# Mutating a minibinder against a YgiT-type zinc finger protein

The target is a YgiT-type zinc finger domain-containing protein. Its site combines loops from the first half of the chain with helices further along, offering hydrophobic side chains, acidic groups and exposed backbone.

Target sequence: MSIFNLFKRSDIECPRCLGKGFVDWEDIVRLNRQLKWVPAPCAYCDAAGKVHEEMLSKVAVDCMYLTIDLPESVIEKIKEGDKETIEKGQQRELFIDQLIQYAAHHYLNKNMDAESIANLYLSTEEESALFSVTREELIQYIQGVIELKKSELN

The starting binder has 67 residues and three helices: MEKINEKALRRFYRENRKEIRAARREGDREKLISLLKEAVSEDGKPVTEEEEAEIKRIVARMFLNLR

The two are predicted to dock like this:
Amino acid sequence: MSIFNLFKRSDIECPRCLGKGFVDWEDIVRLNRQLKWVPAPCAYCDAAGKVHEEMLSKVAVDCMYLTIDLPESVIEKIKEGDKETIEKGQQRELFIDQLIQYAAHHYLNKNMDAESIANLYLSTEEESALFSVTREELIQYIQGVIELKKSELN
Amino acid sequence: MEKINEKALRRFYRENRKEIRAARREGDREKLISLLKEAVSEDGKPVTEEEEAEIKRIVARMFLNLR
Repeated sequence: MSIFNLFKRSDIECPRCLGKGFVDWEDIVRLNRQLKWVPAPCAYCDAAGKVHEEMLSKVAVDCMYLTIDLPESVIEKIKEGDKETIEKGQQRELFIDQLIQYAAHHYLNKNMDAESIANLYLSTEEESALFSVTREELIQYIQGVIELKKSELN
Repeated sequence: MEKINEKALRRFYRENRKEIRAARREGDREKLISLLKEAVSEDGKPVTEEEEAEIKRIVARMFLNLR
């Protein structure tokens, strides 16, 4: 029925997962999200592999905070353009970027290990009380930053 | 590279979708770690220390990205 093939013109292959419905390691490297994402069902297309064309103007393909880890209601608000929800996501992205820079600086320039960096961070950063993460989780994340920096030096 | 196998992460999400969402809402890190260990484990063998560390990093990332 050729009539309705017409309609699918507003649906495009999901550019985050390239139609797979699942974001894999190749997608993560392509989108420069190695410290921020792990393989998971694609939140951009809700694992469908396709999105409406309008999505491209609403949410960036590489939007760091739009992941399957969020509650469904939050994902929906981001996709609807809810300003408060988006601002919160942007604040989290800025925090994550600053944490990565902090960890990399102290590893590369001060020869500190992940536990030492985490302890220093928690003792000096006033915003540390804002997060639900534990000290062990912070250490594990910083270790991931260090491992990436090690691979870049070799 | 010390990356978790993509197939294990596919199983984790496919088989546990409701439990993952509940654990995230409740902050239940131990449940998420347990589910990931089950998905990563091969042939009934315990996960390695490196796999466990990567699992903990995955869970940490989930909570760093919340709210």

All structures and effects on binding are computed, not measured. Each candidate is built on, and compared with, the best design so far, called the template.

## The N-terminal loop and helical contacts

The first candidate, K3R, leaves computed binding essentially unchanged. Lysine and arginine both rest against target Trp25 from the binder's N-terminal loop, so the swap preserves charge and contact. The template keeps Lys3.

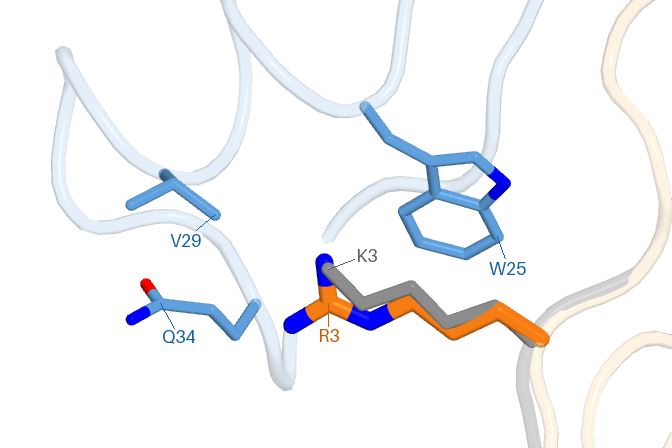
K3R near target Trp25, Val29 and Gln34, with the old side chain gray, the new one orange and target residues blue. Throughout, dashed lines are the polar contacts of just the one model drawn; the text follows the consensus of the predictions, so the two can differ.

With R10W, R24N and A60K together, computed binding goes down sharply. In the template, binder Arg10 and Arg24 on helix 1 meet target Phe22 and Asp69, while Ala60 on helix 3 meets target Glu137. The candidate cannot be placed reliably on the target, so contacts cannot show which mutation is responsible. All three are dropped.

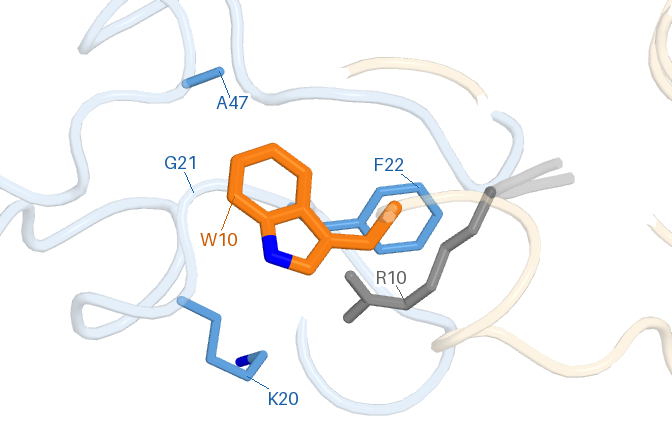
R10W beside target Lys20, Gly21 and Phe22.

Y13W, in helix 1, is computed to be favorable. The tyrosine lies against target Ala40 and Pro41 and hydrogen-bonds to Asp69. Tryptophan keeps the first two contacts, leans on target Ile68 and Asp69, and bonds instead to the backbone of target Pro39. The larger indole probably covers this loop surface better while supplying a well-placed donor. Binder Leu9, Arg17 and Arg21 also gain contacts, and this candidate becomes the template.

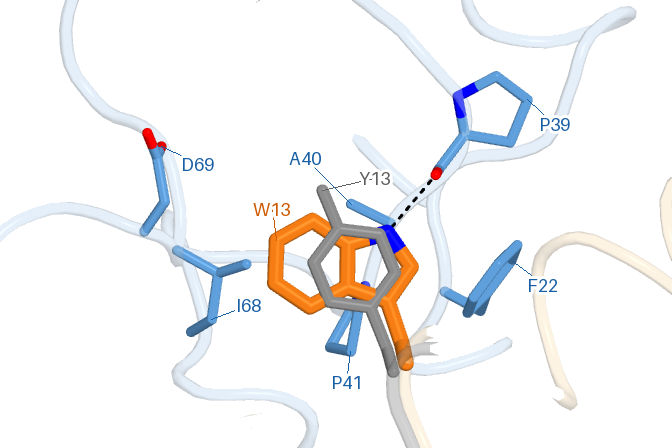
Y13W among target Pro39, Ala40, Pro41, Ile68 and Asp69.

## The start of helix 1 and the latter half of helix 3

L66A makes little difference to the modelled interface. At the end of helix 3, leucine contacts target Tyr65, Leu70 and Lys88, whereas alanine only grazes target Asp69 and Arg92. The leucine's packing appears dispensable, but the template stays as it is.

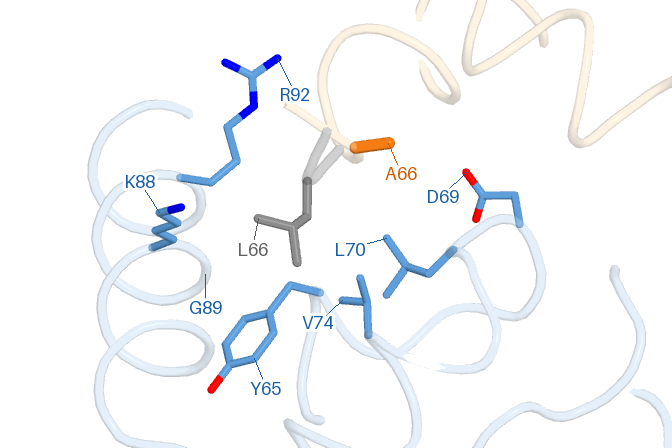
L66A with target Tyr65, Asp69, Leu70, Lys88 and Arg92.

Combining E6N, A60F and L66A, the next candidate improves the modelled interface. Binder Glu6 puts a negative charge close to target Asp24; neutral Asn6 still touches that residue and hydrogen-bonds to target Glu26 and the Trp25 backbone. Where binder Ala60 reaches only target Glu137, Phe60 adds target Phe131, Val133 and Tyr141. Binder Ala66 makes no lasting contact, and a few contacts elsewhere lapse.

Relief of repulsion and added hydrophobic burial are both plausible causes. L66A is neutral alone, but E6N and A60F cannot be separated. All three enter the template.

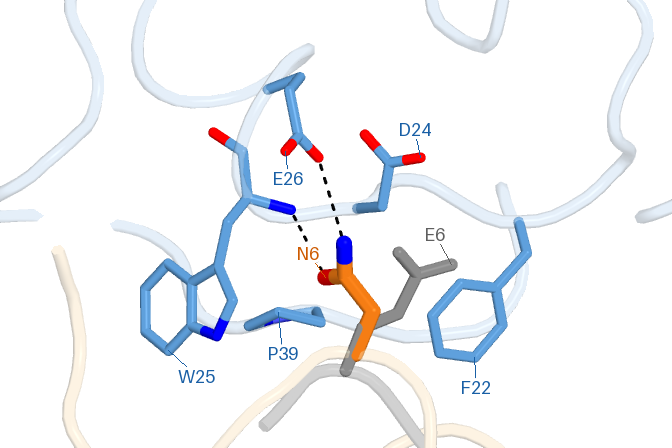
E6N next to target Asp24, Trp25 and Glu26.

Under N6Y, L9Y and M62L, the modelled interface deteriorates greatly. Binder Tyr6 gives up asparagine's hydrogen bonds and lies against target Pro39. Binder Tyr9 bonds to that proline's backbone but loses leucine's contact with target Trp25. On helix 3, Leu62 sits more firmly than methionine on target Val38 and Asp69. Binder Glu2 and Ile4 also release target Trp25, suggesting that the bulky rings displace the binder's N-terminal segment, although no mutation is isolated. None is retained.

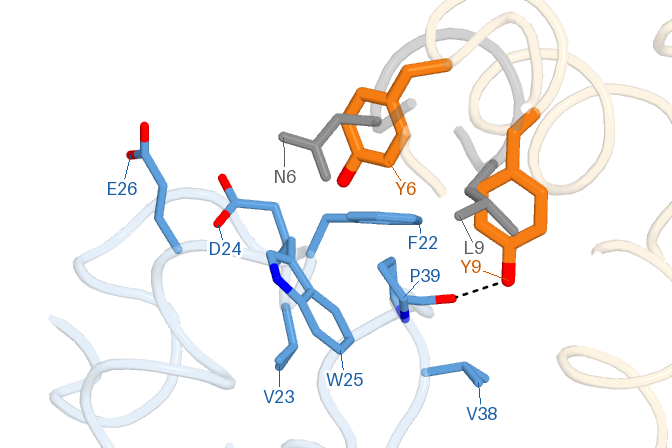
N6Y and L9Y around target Asp24, Trp25, Glu26 and Pro39.

Computed binding holds steady with R57Y. This helix 3 arginine touches and hydrogen-bonds to target Gln140; tyrosine loses the bond but adds contact with target Tyr141. That trade, along with small shifts elsewhere, may even out. The template keeps Arg57.

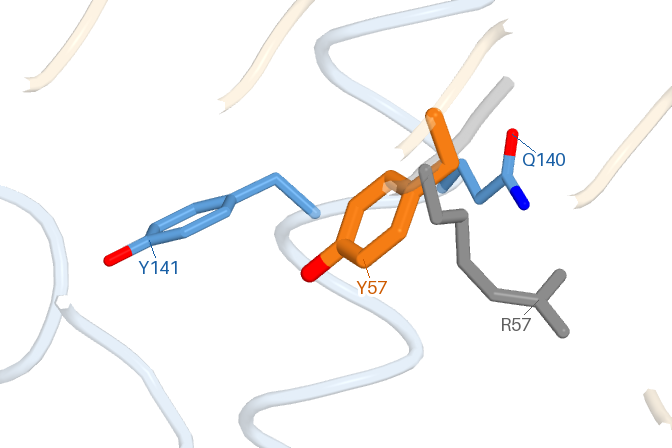
R57Y alongside target Gln140 and Tyr141.

## Around the target's proline-containing loop

The combination of W13F, M62V and R67Q is computed to be strongly unfavorable. Binder Phe13 retains target Ala40 and Pro41 but loses Phe22 and Ile68, and it has no ring NH to offer the target's Pro39 backbone. Binder Val62, like methionine, only brushes target Val38 and Asp69. At the binder's C-terminus, Gln67 exchanges arginine's bond to target Ser132 for a backbone hydrogen bond with target Arg92 and contact with Phe131. Losing the indole is a likely cause, though not a proven one. The template stands.

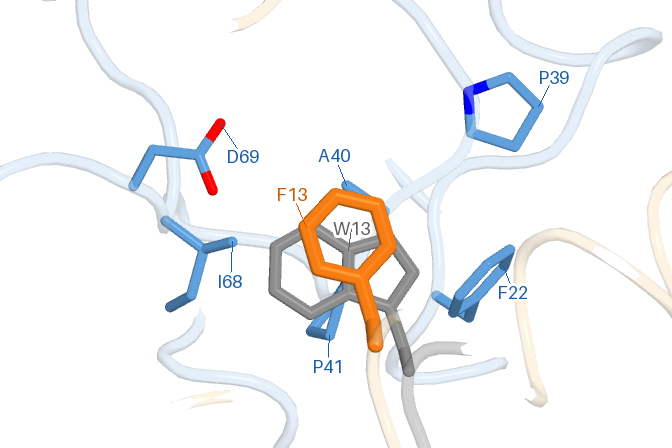
W13F with target Phe22, Pro39, Ala40, Pro41 and Ile68.

L9F is computed to be roughly neutral. Phenylalanine preserves leucine's contacts with target Trp25 and Pro39 and adds Val38. An aromatic ring thus seems to fit this helix 1 position without clear benefit, and binder Leu9 stays.

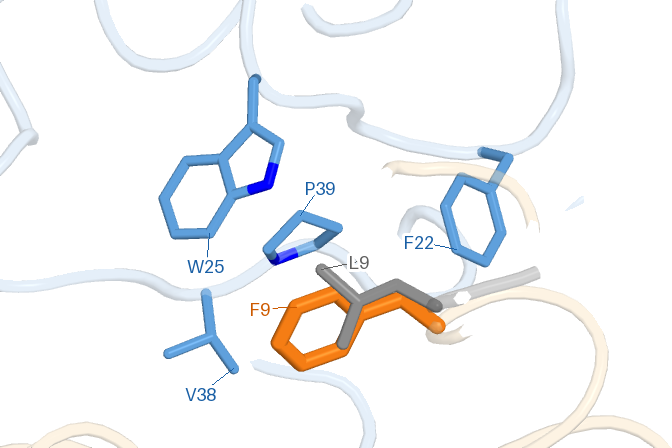
L9F beside target Trp25, Val38 and Pro39.

## Along the target's C-terminal helix

After A53K, the modelled interface is much the same. The helix 3 alanine has no persistent partner, and lysine only skims target Gln140, probably too lightly to matter. The mutation is set aside.

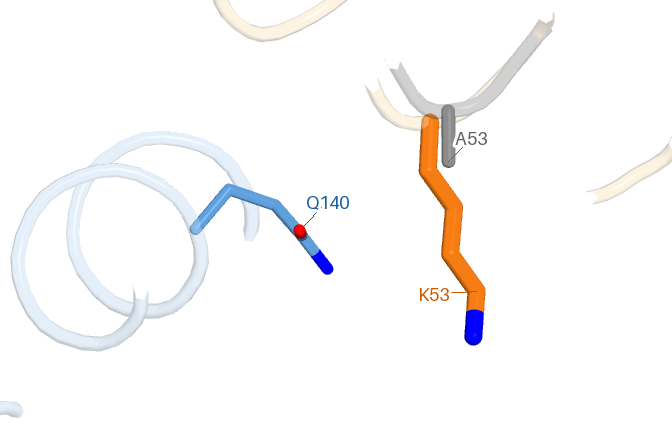
A53K near target Gln140.

L64F moves computed binding very little. The helix 3 leucine already nestles against target Ile96, Phe131 and Tyr141. Phenylalanine extends this to target Leu99 and Val133, while binder Arg29 loses its bond to the target's Ser132 backbone. Either hydrophobic side chain appears to suit this patch, and the template keeps Leu64.

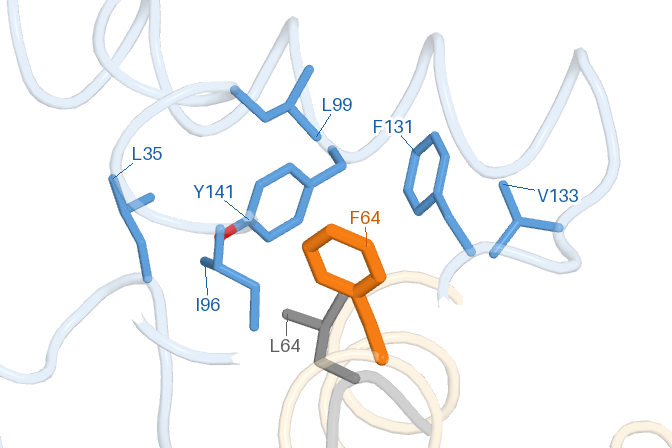
L64F among target Ile96, Leu99, Phe131, Val133 and Tyr141.

## The target loops facing helices 1 and 3

For R21H, computed binding stays level. The helix 1 arginine hydrogen-bonds to the backbone of target Ile68 and Leu70, a loop that the shorter histidine hardly reaches. Binder Arg24 gains a bond to the backbone of target Asp69 and may compensate. The mutation is not adopted.

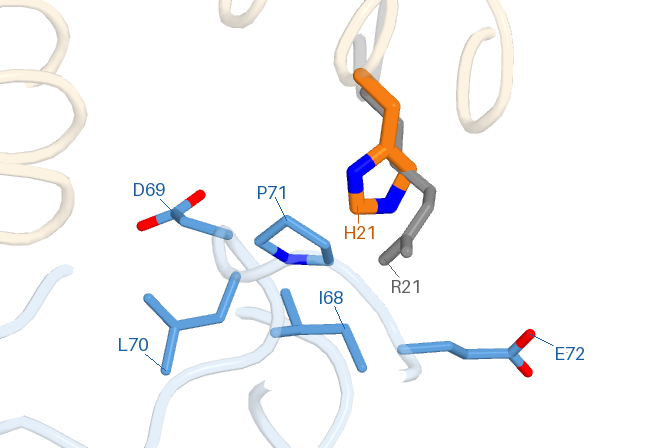
R21H by target Ile68, Asp69 and Leu70.

R61Y leaves the modelled interface about as good as before. From helix 3, arginine bonds to the backbone of target Gln34 and lies along Leu35, Lys36 and Val38. Tyrosine contacts target Leu35, Val38 and Tyr141, giving up the bond and Lys36 in what seems an even exchange. The template is unchanged.

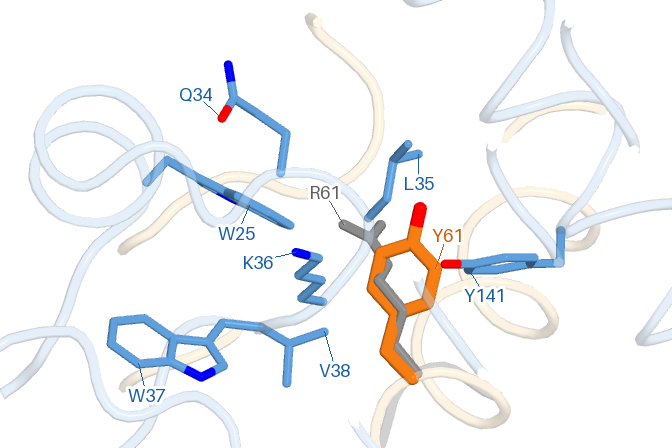
R61Y with target Gln34, Leu35, Lys36, Val38 and Tyr141.

With R61I, computed binding goes up. Isoleucine also forfeits the bond to target Gln34, but keeps arginine's packing partners and adds target Trp37 and Tyr141. Since tyrosine removes the charge too, the compact, branched shape is the likelier advantage on this largely nonpolar surface. Elsewhere, binder Arg24 takes over from Arg21 in bonding to the backbone around target Ile68. Ile61 joins the template.

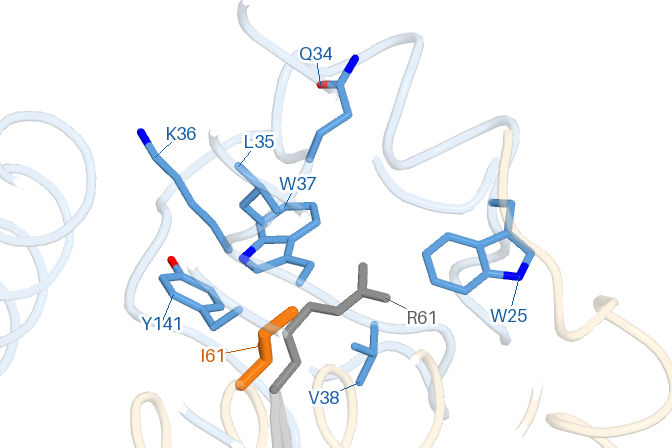
R61I with target Leu35, Lys36, Trp37, Val38 and Tyr141.

## The binder's termini

K3P has no appreciable effect on computed binding. In this template, neither lysine nor proline engages the target consistently from the N-terminal loop, which probably explains the tolerance. Binder Lys3 remains.

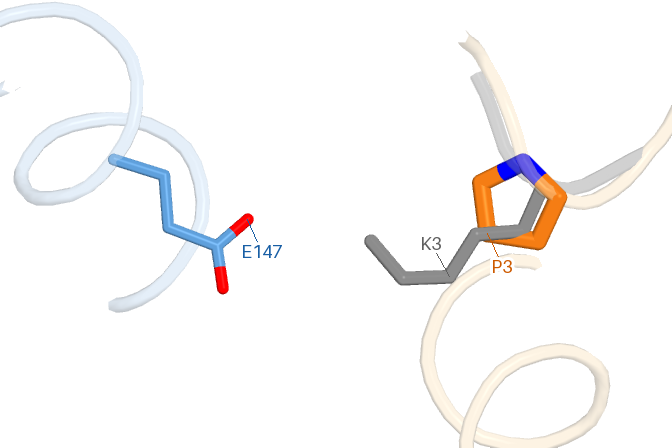
K3P shown with target Glu147.

R67Q on its own is computed to be about neutral. The terminal arginine rests on target Arg92, while glutamine makes only glancing contact with target Arg92 and Phe131. Although the template has since changed, this suggests that the earlier triple mutant's loss owes more to W13F or M62V. Binder Arg67 is kept.

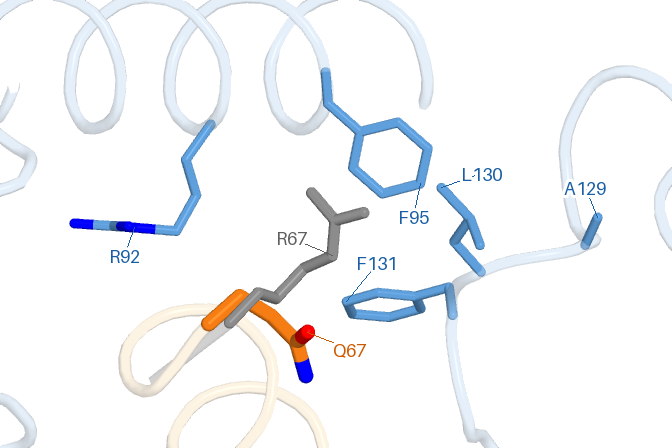
R67Q near target Arg92, Phe95 and Phe131.

## The whole interface

The best design is the R61I candidate, which carries E6N, Y13W, A60F, R61I and L66A. Its computed binding is far better than the starting design's, and its interface is predicted with confidence.

Final sequence: MEKINNKALRRFWRENRKEIRAARREGDREKLISLLKEAVSEDGKPVTEEEEAEIKRIVFIMFLNAR

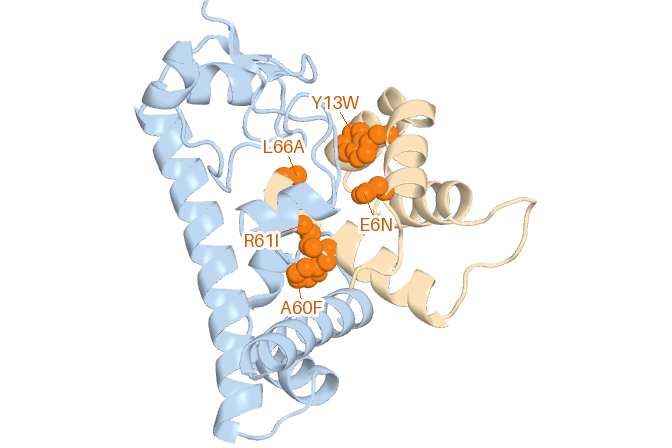
The final complex, with the target pale blue, the binder pale orange and side chains that differ from the start as orange spheres.

On binder helix 1, the predictions favor tryptophan at position 13, spanning target Phe22, Ala40, Pro41 and Ile68 and bonding to the Pro39 backbone. Nearby, they point to a small, neutral polar residue such as asparagine at binder position 6, beside target Asp24 and Glu26, and accept leucine or phenylalanine at position 9 against target Trp25.

On binder helix 3, they favor a hydrophobic cluster around target Tyr141: isoleucine at 61, leucine or phenylalanine at 64, and phenylalanine at 60, whose support is shared with Asn6. In the final model, binder Arg24 and Arg29 add salt bridges to target Asp69 and Glu137.

Binder positions 3, 21, 53, 57, 66 and 67 tolerate the single mutations tried, with no clear predicted gain. The changes to avoid, each seen only in combination, are placing tyrosines at both 6 and 9, removing the indole at 13, and replacing binder Arg10 and Arg24 while putting lysine at 60.